The target was a phage terminase from Klebsiella, possibly just one domain of it. The site was a largely helical surface together with the nearby N-terminal tail, and the binder was an antibody Fv.

Target sequence: MLTPAQRHFQKVMAERRGISDERDAETRTAHEQILFRLHMHKSSLSQIQSRQAKAAVKASILPEFQGWIDGTIEGDSGRADPVITTLMVWAVDCSDYALALRIGRYVVKHGLRHAG

Starting Fv: VH: DVQLQESGPSLVKPSQTLSLTCSVTGDPSKIDGLSWIRKFPGNRLEYMGYVSKDGFALYNPSLKSRISITRDTSKNQYYLDLNSVTTEDTATYYCANVNLLYWGQGTLVTVSA VL: DIVLTQSPATLSVTPGNSVSLSCRASQSIGLSVHWYQQKSHESPRLLIKYAKLLNSGIPSRFSGSGSGTDFTLSINSVETEDFGMYFCQQARSFPPTFGGGTKLEIK

A model of the two together, with the target as the first chain:
């Protein structure tokens, strides 16, 4: 799925975002690129009728975000992030309950809300 | 339903700024951010960039500081500005939604002295 | 950028025969590839999502397969309206990129 370098880059950017100023251009751009991919997938998923097909797609795309998930959780900042809360929902939807619980513990710990 | 329509000049001189408008009609809720794509002679497609519903833009690094994508929420219009054009910018320009399902009809822009 | 290589560049076929078009990615993209058709003087039309999911309104003679780096678009029993350009597009990373296209033409 992701190359080791791509996963590492996501992880580092997610960790840095947790402690960075909003003005940090590199982490802001990295977050917007992750958001773009998330939004593109959301839009495509909304046009799939089968719940089973949606779940299969979600399972296939979650690994694309693994570095972001790892960096966000390990950085443990609790900064609001619609990416992490959406990925928690997708993990539930595709029955990846281990991942859903891992993200869910982070979300509960920091009182984060799913943006919808 | 949603409809996308590109408009702007068909001929631009080198070194000038290419400015295009994408007008959205019908159901604007089907547009969750807007992309610009161009097709060169020879059928090569290039994703140029995107502007989110919140107005944040992402650009292809190949276009770097030459490109600006903006929107006017009151008019349901999106804008492309590409500065310092050369003949290599001659292409058909399309606007499309974020997942590239809904496309405008395209507009050919020729860059020529 | 992820490079998508499509082959062949041109494919000549007699209507009624079946064809397969190839798209190869420079790195693994999972299932995150989409296929488009573009006929002369028209906009691209989405055919297949996520390697194998047929878009609404697309005839069932179109199908897609593959994962990782190697993807195939198949057209069973080509019809005359199927002639035109076919592009694959990756949805894994920014910027999205497209293959160079395969021209499907009448033999």
């Amino acid at each position: 799925m992701l190359t080791p370098a791509q996963r590492h880059f996501q992880k580092v950017m997610a960790e840095r975002r947790g402690i960075s100023d909003e003005r940090d251009a590199e982490t802001r751009t990295a977050h917007e690129q992750i958001l773009f991919r998330l939004h593109m997938h959301k839009s495509s998923l909304s046009q799939i009728q089968s719940r089973q097909a949606k779940a299969a797609v979600k399972a296939s795309i979650l690994p694309e975000f693994q570095g972001w998930i790892d960096g966000t959780i390990e950085g443990d900042s609790g900064r609001a992030d619609p990416v992490i809360t959406t990925l928690m929902v997708w993990a539930v939807d595709c029955s990846d309950y281990a991942l859903a619980l891992r993200i869910g513990r982070y979300v509960v710990k920091h009182g984060l809300r799913h943006a919808g | 339903d949603v409809q996308l329509q590109e408009s702007g000049p068909s001929l631009v001189k080198p070194s000038q700024t290419l400015s295009l408008t994408c007008s959205v009609t019908g159901d604007p809720s089907k547009i969750d951010g807007l992309s610009w794509i161009r097709k060169f002679p020879g059928n090569r497609l290039e994703y140029m960039g995107y502007v989110s519903k919140d107005g944040f833009a992402l650009y292809n690094p190949s276009l770097k500081s030459r490109i600006s994508i903006t929107r006017d929420t009151s008019k349901n219009q999106y804008y492309l500005d590409l500065n310092s054009v050369t003949t290599e910018d001659t292409a058909t320009y399309y606007c499309a939604n974020v997942n590239l399902l809904y496309w405008g009809q395209g507009t050919l822009v020729t860059v020529s002295a | 950028d992820i490079v998508l290589t499509q082959s062949p560049a041109t494919l000549s076929v007699t209507p009624g025969n079946s064809v397969s078009l190839s798209c190869r990615a420079s790195q693994s993209i999972g299932l995150s590839v989409h296929w488009y058709q573009q006929k002369s003087h028209e906009s691209p039309r989405l055919l297949i999502k996520y390697a194998k999911l047929l878009n609404s309104g697309i005839p069932s003679r179109f199908s897609g397969s593959g994962s990782g780096t190697d993807f195939t678009l198949s057209i069973n029993s080509v019809e005359t309206e199927d002639f035109g350009m076919y592009f694959c597009q990756q949805a894994r990373s920014f910027p999205p990129t497209f293959g160079g296209g395969t021209k499907l033409e009448i033999k």

Numbering runs sequentially along each chain. All structures, and all verdicts on binding, came from computation rather than measurement.

At the outset, heavy-chain Y47, Y50, L58 and V98 and light-chain F94 and P96 surrounded target F36. Heavy-chain N99 hydrogen-bonded to target S43, S44 and Q47, and light-chain R92 formed a salt bridge with target E64.

The first candidate combined heavy-chain D to I at position 32 and V to L at 98 with light-chain S to V at 93 and P to I at 96. It was predicted to outperform the starting Fv. L98 kept the valine's contacts with target F36, H39 and M40, while I96 reached M40 as well as F36. I32 had no steady partner, and V93 only grazed the target. Fuller hydrophobic packing around F36 and M40 may have helped, and all four swaps passed into the current lead.

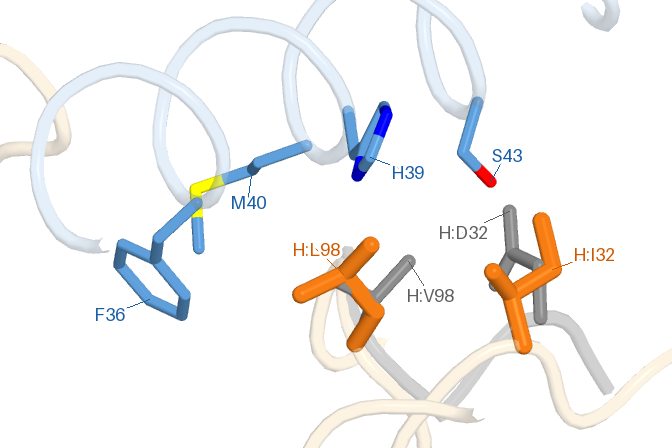
Heavy-chain V to L at 98 and D to I at 32 beside target F36, H39, M40 and S43, with old side chains gray, new ones orange and target residues blue. Throughout, dashed lines are the polar contacts of just the one model drawn; the text goes by what most predictions agree on, which may be fewer bonds.

When the binder took on heavy-chain F to Y at 56 and N to T at 99, plus light-chain S to V at 28 and L to I at 31, its predicted engagement was about the same. T99 gave up the asparagine's hydrogen bonds and rested against target M40 and S43, and V28 lost the bonds to target M1. Y56 added a hydrogen bond to target T29, and I31 reached V57. Gains perhaps offset losses, and the current lead stood.

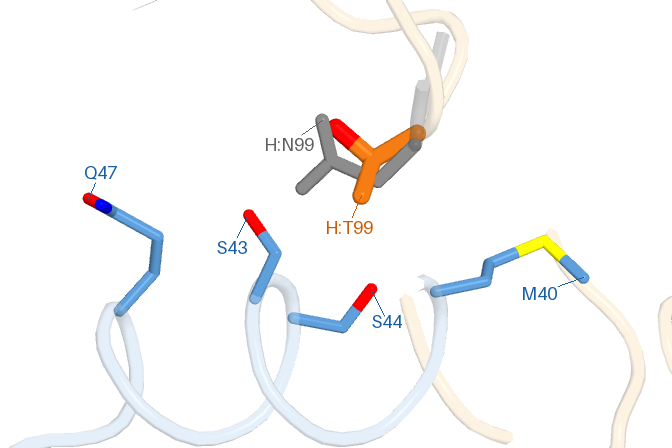
Heavy-chain N to T at 99 with target M40, S43, S44 and Q47.

Next came heavy-chain Y to E at 50 and L to R at 58, with light-chain S to L at 28 and Y to R at 50: a probable large impairment. This Fv could not be placed reliably, so its contacts are unknown. Both replaced heavy-chain residues had touched target F36, and the light-chain tyrosine had lain against H41, I48 and V57. Putting charges on such largely nonpolar surfaces was plausibly costly.

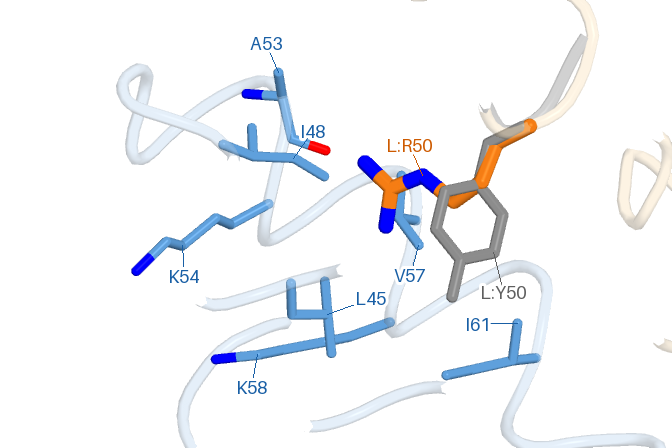
Light-chain Y to R at 50, laid onto the earlier pose, near target I48, A53, K54 and V57.

With heavy-chain Y to S at 50 and L to I at 58 in place, alongside light-chain L to V at 31 and R to K at 92, the target was predicted to be engaged far worse than by the current lead. S50 and I58 still touched target F36, but light-chain I96 no longer did. K92 lacked the arginine's salt bridge to target E64, and V31 only skimmed S60. Serine offers much less surface than tyrosine, so thinner cover over F36 was one possible cause.

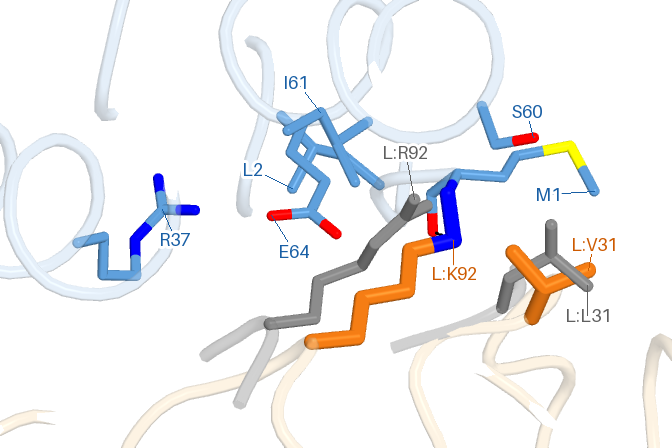
Light-chain R to K at 92 and L to V at 31 with target M1, R37, S60 and E64.

Grafting heavy-chain F to Y at 56 and N to P at 99, and light-chain A to G at 91 and I to M at 96, onto the current lead greatly loosened its modelled grip. P99 lost the hydrogen bonds to target S43, S44 and Q47, M96 kept the isoleucine's partners, and G91 hardly met the target. Threonine had shed the same bonds in a candidate that held level, so proline's constraint on the CDR-H3 backbone was a likelier suspect than the missing bonds alone.

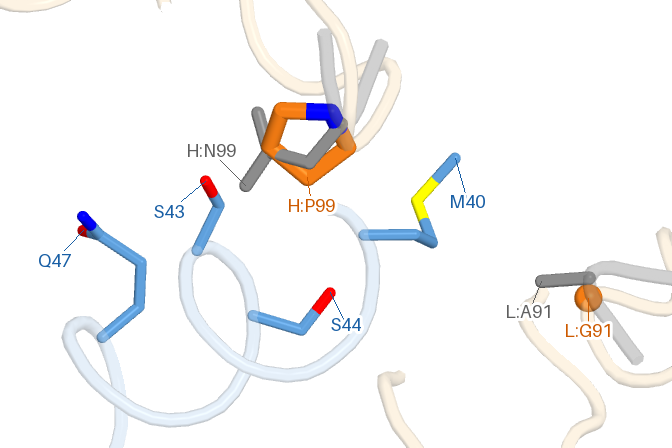
Heavy-chain N to P at 99 and light-chain A to G at 91 with target M40, S43, S44 and Q47.

Once heavy-chain Y to H at 50 and L to F at 58 were introduced with light-chain I to V at 29 and S to A at 32, the computed interaction weakened sharply. The Fv shifted: F58 left target E32 and Q33 for L35 and H39, though it and H50 still touched F36. Heavy-chain Y47 lost F36, and neither new light-chain residue held a steady contact. Reshaping two neighbours of F36 may have upset the fit.

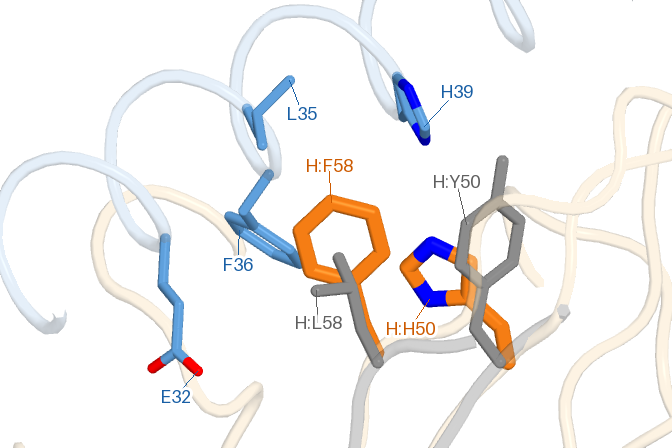
Heavy-chain L to F at 58 and Y to H at 50 with target E32, L35, F36 and H39, the old binder laid onto the new pose.

Another candidate carried heavy-chain Y to E at 50 with light-chain I to E at 29, L to M at 31 and F to I at 94. The current lead was predicted to be much the better binder. In a shifted pose, E50 hydrogen-bonded to target H39 but left F36, as did heavy-chain Y47. I94 still touched F36, E29 met target Q6, and M31 lost S60. The new polar contact apparently could not make up for the lost aromatic packing.

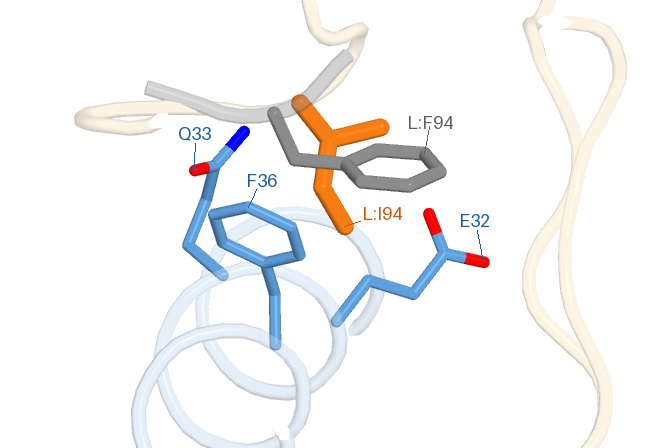
Light-chain F to I at 94 with target E32, Q33 and F36, the old binder laid onto the new pose.

When the binder took on heavy-chain F to I at 56 and L to F at 58, with light-chain S to D at 28 and F to Y at 94, its engagement was expected to suffer. I56 lost target R28, F58 lost F36, and D28 kept only its backbone bond and packing with M1. Y94 stayed on F36. The heavy-chain pair seemed to cover this helix less well than before.

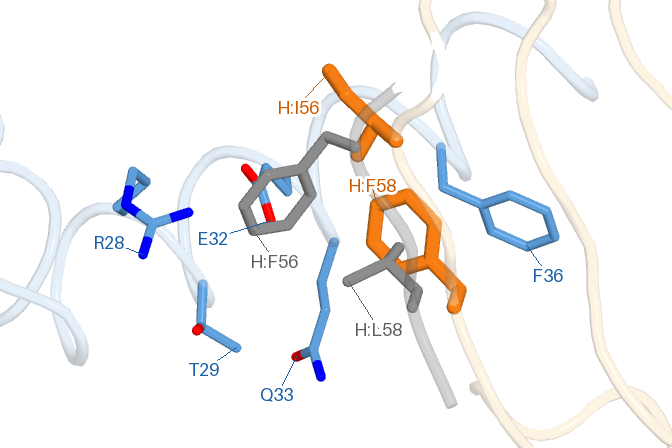
Heavy-chain L to F at 58 and F to I at 56 with target R28, E32, Q33 and F36.

Then came heavy-chain K to L at 30, with light-chain A to G at 91 and R to L at 92: a probable improvement. L92 surrendered the salt bridge to target E64 but lay against L2 and E64, and kept the backbone hydrogen bond to R37. L30 had no steady contact and G91 only faint ones. The salt bridge thus looked dispensable, perhaps because leucine suited the nonpolar L2. All three swaps joined the current lead.

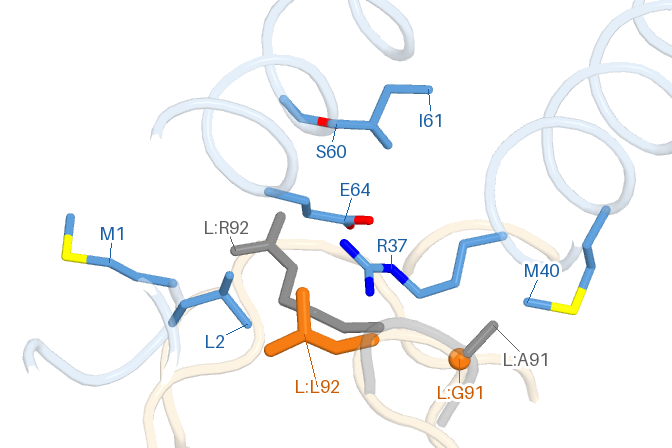
Light-chain R to L at 92 and A to G at 91 with target L2, R37, M40 and E64.

With heavy-chain Y to F at 50 and light-chain S to N at 28, L to I at 31 and F to Y at 94 in place, the target was predicted to be engaged about as well as before. The pose moved, taking F50 from target F36 to H39, while Y94 held F36 and bonded to Q33 through its backbone. N28 lost target M1 and I31 lost S60, but heavy-chain L30 and I32 found the helix spanning K42 to Q47. Keeping a six-membered ring at heavy-chain 50 may have made the change tolerable. The current lead was retained.

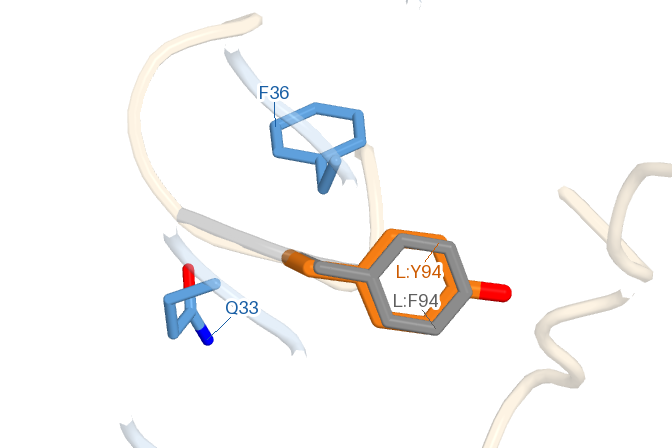
Light-chain F to Y at 94 with target Q33 and F36, the old binder laid onto the new pose.

Grafting heavy-chain S to A at 52 and F to Y at 56, and light-chain S to D at 32 and V to L at 33, onto the current lead improved its modelled grip. In a shifted pose, A52 gained target H39, and Y56 moved from R28 and E32 to L35 and H39. Light-chain D32 traded the serine's hydrogen bond to target E64 for a salt bridge with R37, while L33 had no steady contact. Heavy-chain L30 engaged target Q47, although L58 and L98 left F36. Y56 had already appeared in level and losing candidates, so the gain probably depended on the combination. This became the current lead.

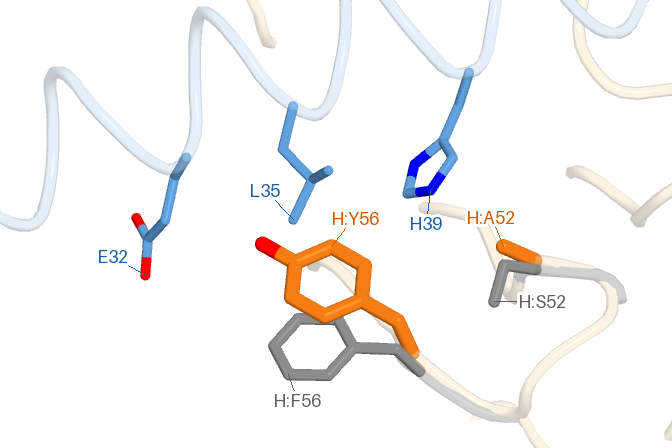
Heavy-chain F to Y at 56 and S to A at 52 with target E32, L35 and H39, the old binder laid onto the new pose.

Once heavy-chain A to S at 52 and L to F at 101 were introduced with light-chain D to Y at 32 and V to R at 93, the computed interaction weakened greatly. Y32 still hydrogen-bonded to target R37 but could not pair with its charge. S52 only brushed target H39, and F101 lost Q47, as did heavy-chain L30. New contacts, including R93 against target Q33, apparently fell short of replacing these.

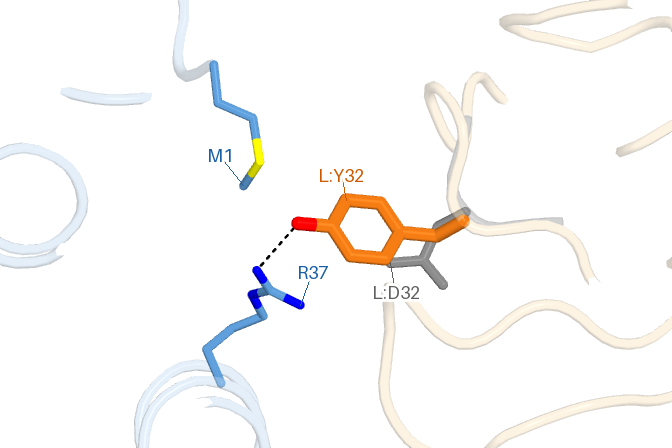
Light-chain D to Y at 32 with target M1 and R37, the old binder laid onto the new pose.

A further candidate had heavy-chain L to K at 30, L to S at 58 and Y to Q at 102, with light-chain Y to F at 50. It was predicted to roughly match the current lead, and was not carried forward. K30 kept the backbone bond to target Q47 and added one to S46, suggesting that the main chain mattered most there. S58 hydrogen-bonded to target E32, while Q102 lost the tyrosine's bond to Q47. Light-chain 50 had little contact left to lose in this pose.

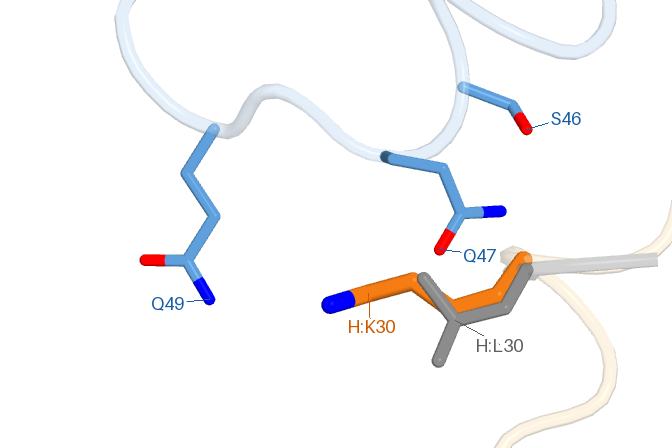
Heavy-chain L to K at 30 with target S46, Q47 and Q49.

When the binder took on heavy-chain S to Y at 29 and L to Y at 98, with light-chain V to H at 93 and F to W at 94, its engagement was expected to decline. Y98 kept target S43 but lost H39 and M40, perhaps being too bulky for the leucine's niche. Y29 found no steady partner, and heavy-chain L30 came off target Q47. H93 and W94 reproduced their predecessors' contacts.

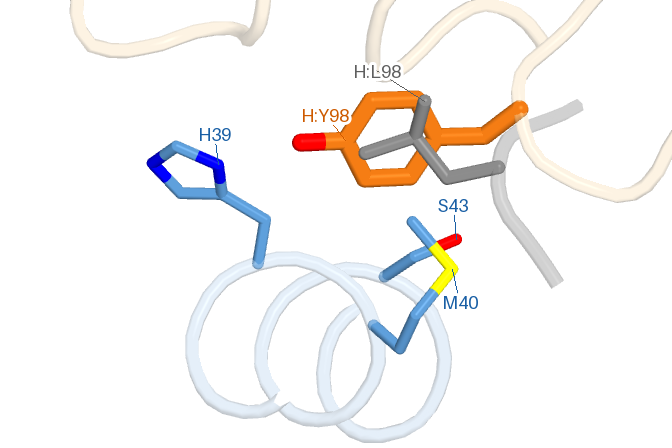
Heavy-chain L to Y at 98 with target H39, M40 and S43.

Then came heavy-chain I to S at 32, L to T at 98 and N to L at 99, with light-chain Y to T at 50: a probable impairment. T98 also lost target H39 and M40, and S32 only skimmed K42 and S43, where the isoleucine had nestled. L99 touched target S43 and S44 without the asparagine's hydrogen bond, and T50 had no steady contact. The smaller side chains at heavy-chain 32 and 98 probably left this helix underpacked.

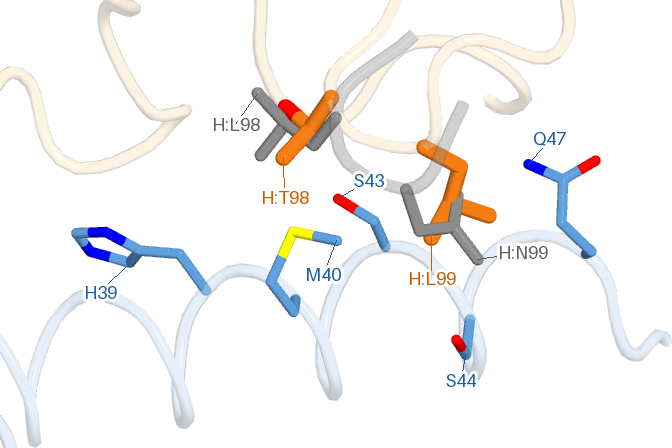
Heavy-chain N to L at 99 and L to T at 98 with target H39, M40, S43, S44 and Q47.

The best design overall was the eleventh candidate, which had inherited the swaps of the first and ninth. It was predicted to bind far better than the starting Fv, with a confidently modelled interface.

Final Fv: VH: DVQLQESGPSLVKPSQTLSLTCSVTGDPSLIIGLSWIRKFPGNRLEYMGYVAKDGYALYNPSLKSRISITRDTSKNQYYLDLNSVTTEDTATYYCANLNLLYWGQGTLVTVSA VL: DIVLTQSPATLSVTPGNSVSLSCRASQSIGLDLHWYQQKSHESPRLLIKYAKLLNSGIPSRFSGSGSGTDFTLSINSVETEDFGMYFCQQGLVFPITFGGGTKLEIK

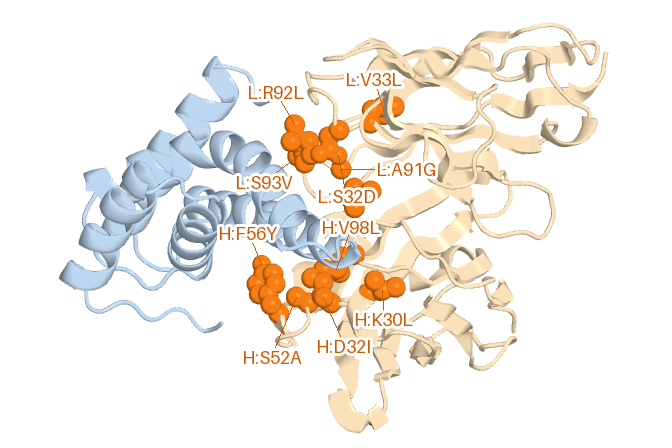
The final complex, with the target pale blue, the binder pale orange and side chains that differ from the start as orange spheres.

Since swaps always came in groups, individual preferences remain inferences. The predictions favored hydrophobic cover along the target helix bearing F36, H39 and M40: tyrosine or phenylalanine at heavy-chain 50, alanine at 52, tyrosine at 56 and leucine at 98, with light-chain F94 and I96 against F36. Farther along, they favored heavy-chain I32 against target K42 and S43, a small polar residue such as N99 at S43, and the backbone of position 30, with L101 and Y102, at Q47. On the light chain, they favored D32 opposite target R37, backbone bonding to R37 from position 91, and L92 against target L2.

The predictions argued against glutamate, serine or histidine at heavy-chain 50, phenylalanine at 58, tyrosine or threonine at 98, proline at 99, and tyrosine in place of light-chain D32. Overall, they favored nonpolar side chains sized to fit the helix, with a complementary charge at target R37.